Designing a minibinder for TraB

The starting design is a 94-residue minibinder with three helices, rich in glutamate and lysine, and it has no reliably predicted position on its target. That target is the conjugal transfer protein TraB from Streptomyces albidoflavus, possibly just one domain of it.

Target: MSTDYSSVQRKLRILAKDMDNAAEDLAMMRRRMKADAGYALVTVDDLADANVSDSYVYLTGEVANQLGAAVTRVRDAQSAAEGGASAARAAGRVHRRKYGELHEIRTARTGSRGKTPKPGFFEE

Starting binder: MDEFEKIIKEFDEKLEELEKKGENEEEKELNRIEGKALKGLRDKFEKIKKEEEKDIESFKKLGIKNLAKDLEKIKKEVEDSFIKIMKSLKDLVK

Co-folded model of the target and the binder:
């Protein structure tokens, strides 16, 4: 019984942590992709300047759009991982609110239920 | 079968397993939460691969081989990151 509550809490905590780690990895990759895309765009601009044709100007714009879209799609994946971590943590809070007090009561029992109350700390 | 497609297949098998599991309501809710998070990431990565392949093919048809090569590099980095993340998430379910 208590292992079921603790197991659910542990699995949700691990899921949230792993989703946060994934989001961090995607953030690092996004920064690297932005640098690589910036380098590629400088190269395309140099070619366009050398040719002055409308075809190269069009291609420069299309390359910028496609590289920017690729970076944005990675940011979307990062956001999905962050959302997964947030959802796992929210589920953990709900689960604890619903079952946490019962779990503490069950794990605090040590045997027969005597009628002698234990001394409290200025209470009970 | 390349490594990206292999990982996608393994991930889809995992999602299918999650849909079938659950001996009690707590296990079913945990499986739903995990399945939703995993499916969200899997869908985003599949979209990334699909759109990158489309963009690369477009640039090859336009004859801009250096730019297609740059896009292939970005696609490879995304695929490597997906594989790393999915392997880590598979360890979660031990």
């Amino acid at each position: 019984m208590s292992t079921d509550y603790s197991s659910v809490q542990r699995k949700l905590r691990i899921l949230a942590k792993d989703m946060d780690n994934a989001a961090e990895d995607l953030a690092m990759m996004r920064r690297r992709m932005k640098a690589d895309a910036g380098y590629a765009l400088v190269t395309v601009d140099d070619l366009a300047d050398a040719n002055v044709s409308d075809s190269y100007v069009y291609l420069t714009g299309e390359v910028a759009n496609q590289l920017g879209a690729a970076v944005t799609r990675v940011r979307d994946a990062q956001s999905a991982a962050e959302g997964g971590a947030s959802a796992a943590r929210a589920a953990g809070r709900v689960h604890r609110r619903k079952y946490g007090e019962l779990h503490e009561i069950r794990t605090a029992r040590t045997g027969s239920r005597g009628k002698t109350p234990k001394p409290g700390f200025f209470e009970e | 079968m390349d490594e990206f497609e292999k990982i996608i297949k393994e991930f889809d098998e995992k999602l299918e397993e999650l849909e079938k599991k659950g001996e009690n309501e707590e296990e079913k809710e945990l499986n739903r939460i995990e399945g939703k998070a995993l499916k969200g990431l899997r869908d985003k990565f599949e979209k990334i691969k699909k759109e990158e392949e489309k963009d690369i093919e477009s640039f090859k048809k336009l004859g801009i081989k250096n730019l297609a090569k740059d896009l292939e590099k970005i696609k490879k980095e995304v695929e490597d990151s997906f594989i790393k993340i999915m392997k880590s998430l598979k360890d979660l379910v031990k």

All structures and outcomes here are computed, and none was measured in a laboratory. Each mutant makes one change to the best binder so far, called the incumbent, and replaces it only by ranking higher.

1. What does E51F, in the binder's second helix, do? Result: The mutant ranks lower. Neither the acidic nor the aromatic version docks convincingly, so contacts cannot say why.

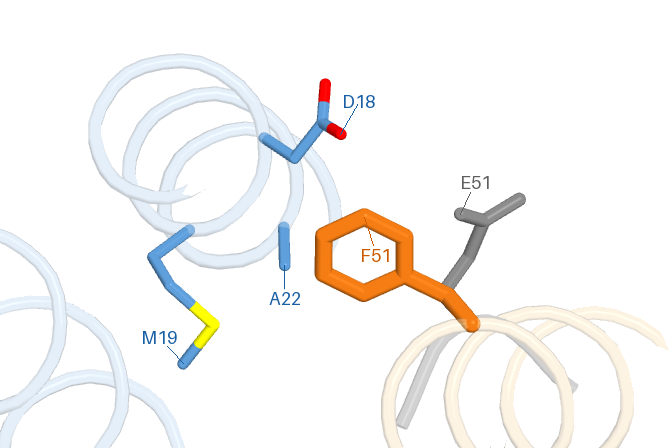
E51F near target D18, M19 and A22, with the old binder laid onto the new pose; in close-ups the old side chain is gray, the new one orange and target residues blue. Dashes in these pictures mark polar contacts in a single prediction; the text goes by what most predictions agree on, which may be fewer bonds.

2. How does L92F, near the end of the third helix, fare? Result: It scores about level with the incumbent, which stays. The pose remains uncertain with either hydrophobic side chain.

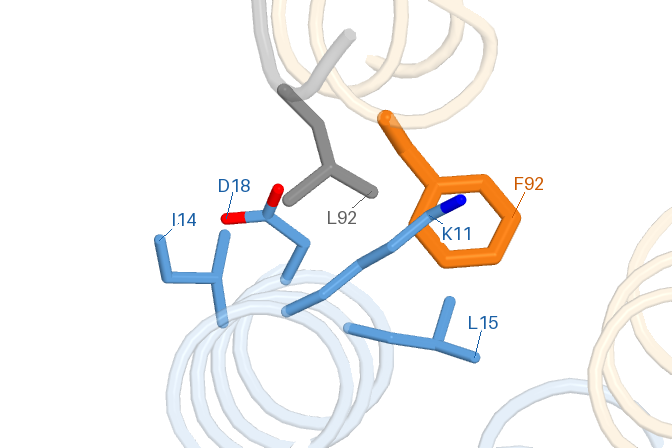
L92F near target K11, I14, L15 and D18.

3. What about E51W, with a larger ring system? Result: The predicted effect is negative. As with phenylalanine, there is no dependable pose to interpret.

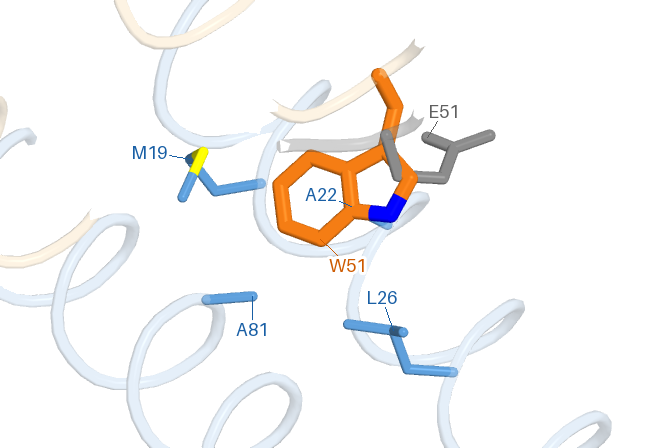
E51W near target M19, A22, L26 and A81, with the old binder laid onto the new pose.

4. What follows from I64L, in the loop between the second and third helices? Result: The mutant comes out ahead in the prediction and becomes the incumbent. A pose emerges, with the new leucine against target V63. Moving the branch point away from the backbone may help the loop settle on this nonpolar spot.

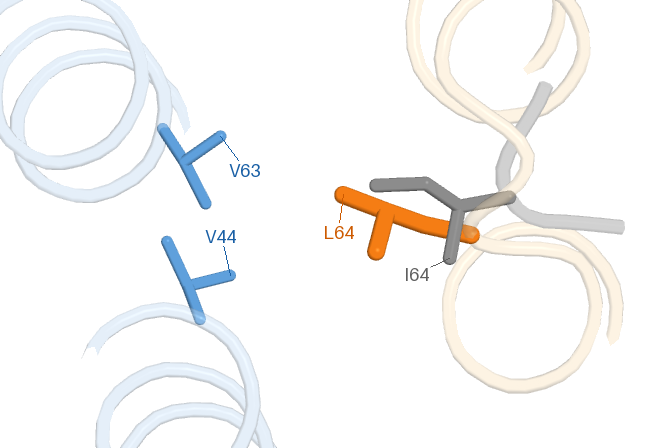
I64L near target V44 and V63, with the old binder laid onto the new pose.

5. How does S81L, in the third helix, compare? Result: It ranks higher and is carried forward. Serine lay against target A22, whereas leucine meets target D25 and L26, and the pose shifts. Binder L30 trades target A91 for L12, and binder L92 gains target I14 and L15. Binder L38 and L41 lose target M19 and A80, respectively. The larger nonpolar side chain probably fills the interface better, though the shift may also contribute.

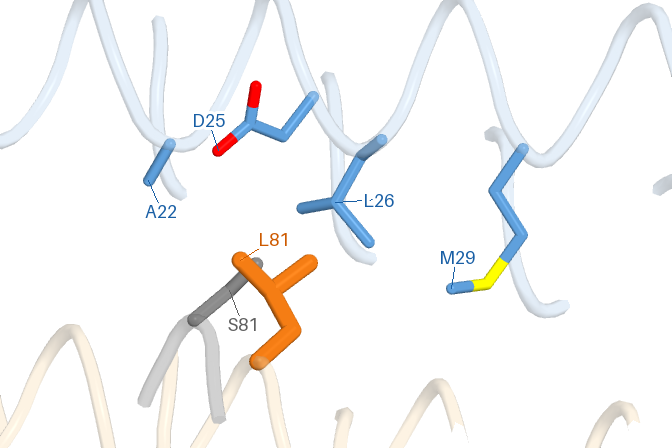
S81L near target A22, D25, L26 and M29.

6. What does E51F do in this background? Result: It scores far below the incumbent. The glutamate rested against target R73, and with phenylalanine the pose becomes uncertain. An acid plausibly suits that positive neighbor better than a ring does.

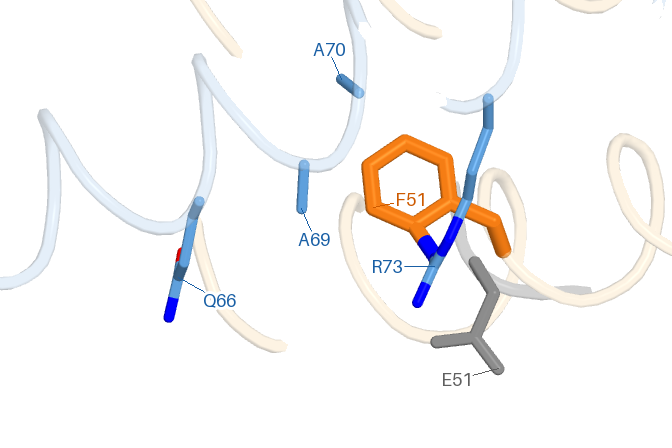
E51F near target Q66, A69, A70 and R73.

7. What happens with the charge reversal E52K? Result: The predicted effect is strongly negative. The glutamate only grazed target M33 and R73, yet lysine leaves no reliable pose. Repulsion from R73 is a possible cause, since charges act beyond direct contact.

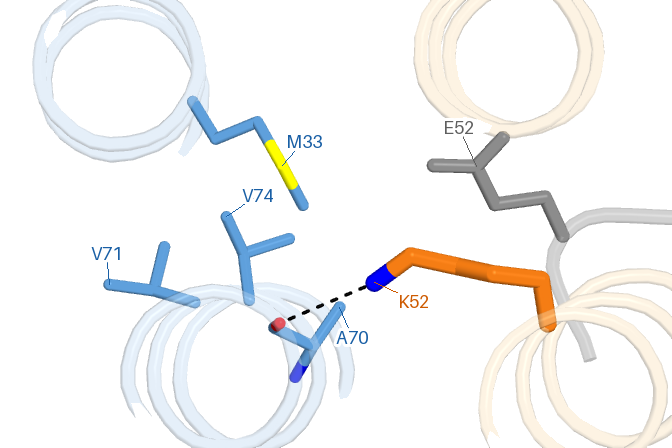
E52K near target M33, A70, V71 and V74.

8. How does F59L, late in the second helix, rank? Result: Far lower. Phenylalanine covered target V63, Q66 and L67, while leucine only brushes the first two. New contacts elsewhere, from binder A37, L38 and L64 to target G84, M19 and L59 respectively, do not compensate. This patch appears to need the ring's broad surface.

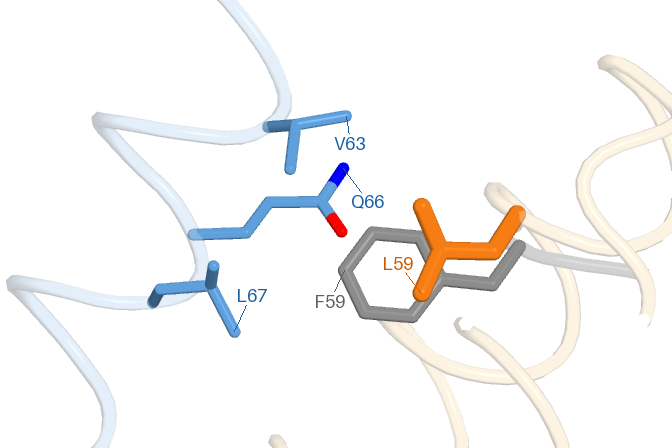
F59L near target V63, Q66 and L67.

9. Where does E51W place against the current incumbent? Result: It comes out far behind in the prediction. The glutamate's contact with target R73 gives way to an uncertain pose, again suggesting that a bulky neutral ring cannot replace the acid.

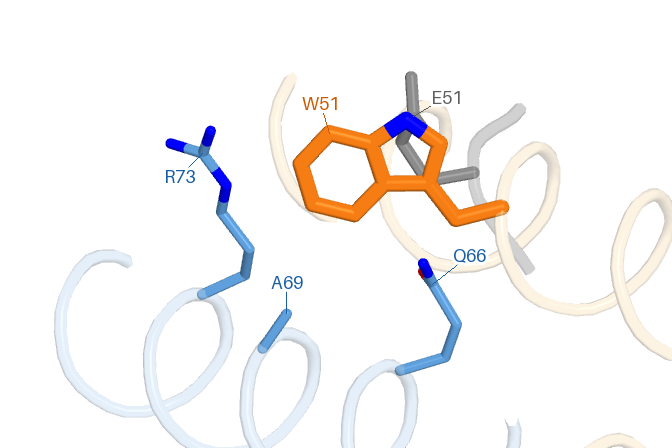
E51W near target Q66, A69 and R73.

10. What about E51Q, which keeps the shape and removes the charge? Result: The mutant ranks much lower. Glutamine still lies against target R73, while binder L67 gains target V63 and binder I48 loses target V74. Since a near match in size also falls short, the negative charge is probably what matters.

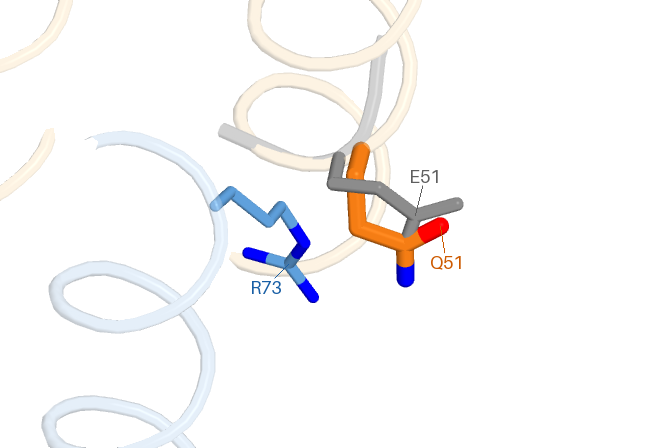
E51Q beside target R73.

11. What is the effect of K44D, midway along the second helix? Result: It is predicted to impair binding severely. Lysine lay against target D76 and A77, and with aspartate no clear pose remains. The change shortens the side chain and may set like charges against each other at D76.

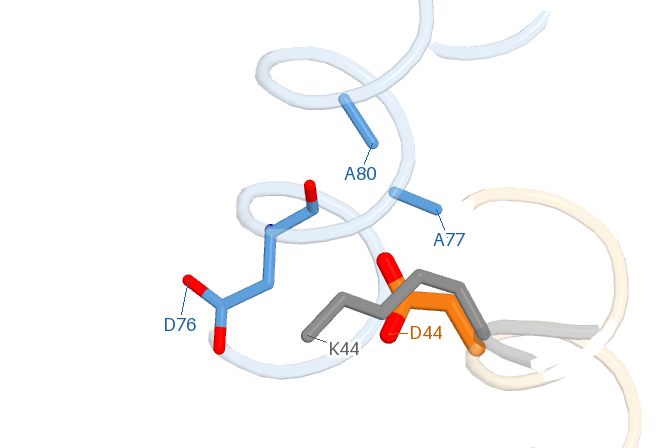
K44D near target D76, A77 and A80.

12. And K44A, a small neutral residue at the same position? Result: It scores below the incumbent. Alanine keeps target A77 but no longer reaches D76. The loss is milder than with aspartate, consistent with a site that favors a long positive side chain and particularly disfavors an acid.

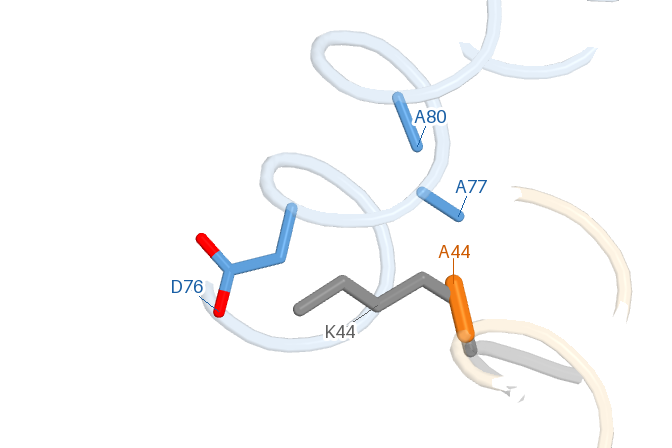
K44A near target D76, A77 and A80.

13. What does F11L, in the first helix, do? Result: The mutant ranks far higher and becomes the incumbent. Neither side chain touches the target consistently, but binder I33 gains target A88 and binder L64 gains target L59. Leucine may adjust how the binder's own helices fit together, although direct contacts do not explain the gain.

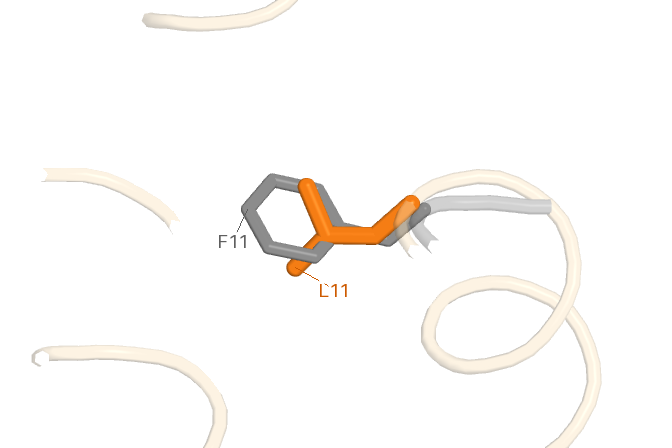
F11L, with no target residue close enough to be drawn.

14. How does A37E, in the second helix, fare? Result: It falls far behind in the prediction. Alanine skimmed target M19 and G84, whereas glutamate lies against G84 and A87. Binder I33 loses target A88 and A91, and binder V78 loses target M29. A long charged side chain may wedge apart helices that otherwise approach closely.

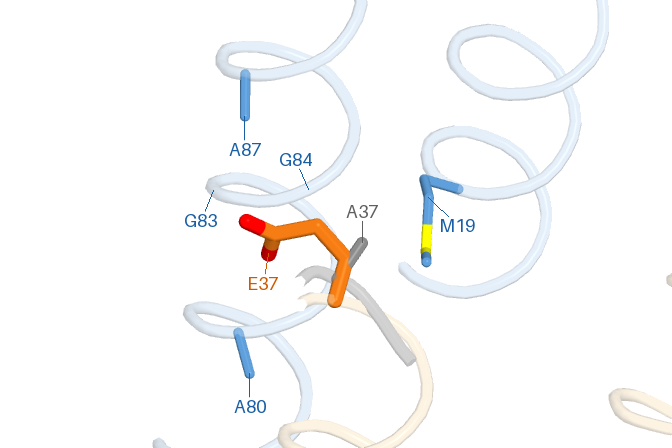
A37E near target M19, A80, G83, G84 and A87.

15. How does E51F compare with F11L in place? Result: The predicted effect is heavily negative. Once more, replacing the glutamate beside target R73 leaves the pose unresolved, so the apparent preference for an acid persists.

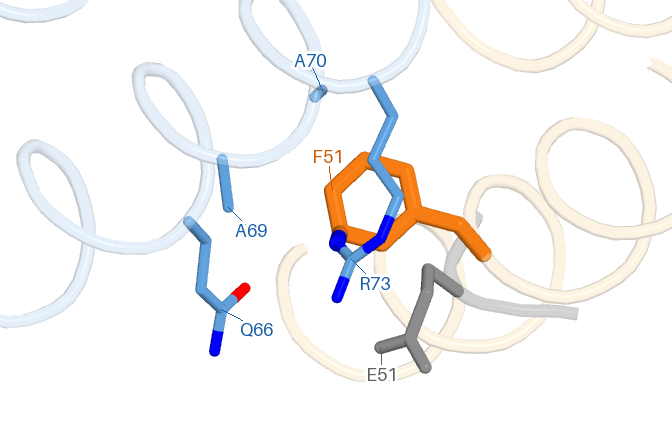
E51F near target Q66, A69, A70 and R73.

16. What comes of I33V, which trims one carbon in the second helix? Result: The ranking is essentially unchanged, and isoleucine stays. Both side chains contact target L12, A88 and A91, so this nonpolar patch seems to accept either size.

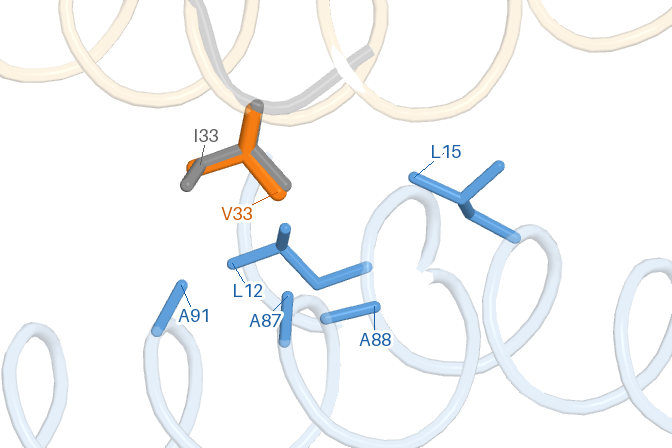
I33V near target L12, L15, A87, A88 and A91.

17. What does L81Y do in the third helix? Result: It is predicted to impair binding. Leucine contacted target D25, L26 and M29, and tyrosine keeps only M29. With serine also behind leucine, the site appears to favor a medium aliphatic side chain.

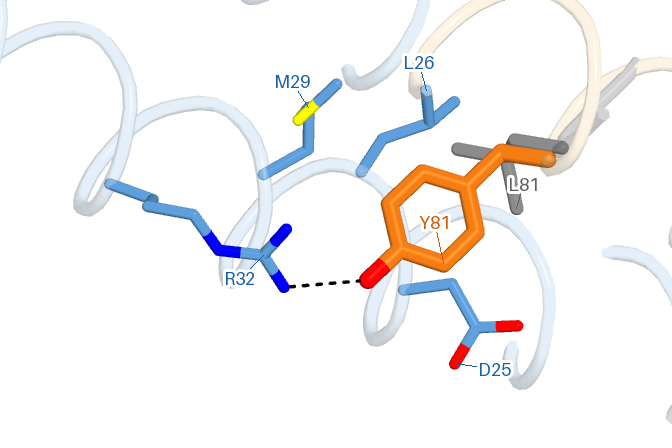
L81Y near target D25, L26, M29 and R32.

18. How does D55H, in the second helix, rank? Result: It ranks lower. Aspartate formed a salt bridge with target R73, while histidine rests on target Q66. Binder E52 takes up a salt bridge with R73, but binder K44 loses target A80 and binder F59 loses target L67. The substitute pairing apparently does not make up for these losses.

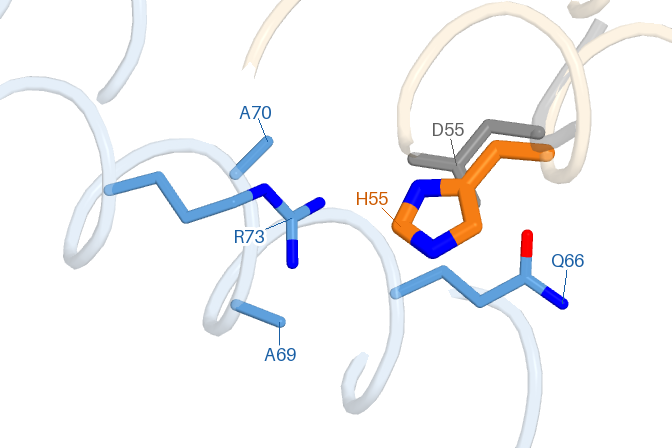
D55H near target Q66, A69, A70 and R73.

19. What happens with the polar change L92N? Result: It scores about even with the incumbent and is not kept. Leucine contacted target K11, I14 and L15, whereas asparagine keeps I14 and makes a hydrogen bond to target D18. That bond may offset the lost packing.

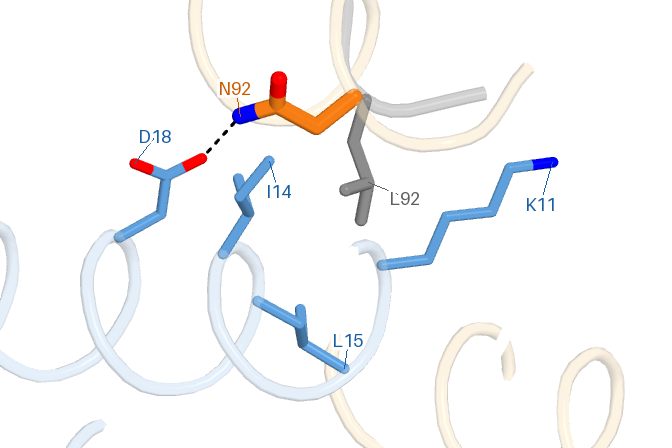
L92N near target K11, I14, L15 and D18.

The best design overall is the mutant from trial 13, carrying I64L, S81L and F11L. It ranks far above the start, and its interface is predicted with confidence.

Final binder: MDEFEKIIKELDEKLEELEKKGENEEEKELNRIEGKALKGLRDKFEKIKKEEEKDIESFKKLGLKNLAKDLEKIKKEVEDLFIKIMKSLKDLVK

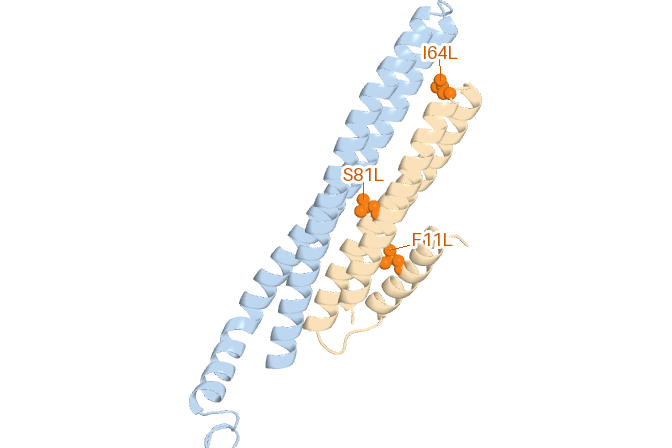
The final complex, with the target pale blue, the binder pale orange and the side chains that differ from the start as orange spheres.

What does this target want from a binder? The predictions favor nonpolar packing along the binder's second and third helices: aromatic F59 over target V63, Q66 and L67, leucine 81 against target D25, L26 and M29, and isoleucine or valine 33 on target L12, A88 and A91. They also favor leucine at loop position 64, by target L59, and at position 11, away from the interface. Binder L41, F45, I48, V78, I85 and L89 add further packing, though none was varied.

Around this packing, the predictions favor matched charges: acids at binder 51, 52 and 55 near target R73, and lysine at binder 44 by target D76. The final model also has salt bridges, left untested, from binder E77 and K84 to target R32 and D25, respectively. Binder position 92 tolerates leucine or asparagine.

The predictions argue against removing the acids near target R73, putting an acid or alanine at binder 44, shrinking binder F59, placing tyrosine at binder 81, or crowding the small binder A37 site with glutamate.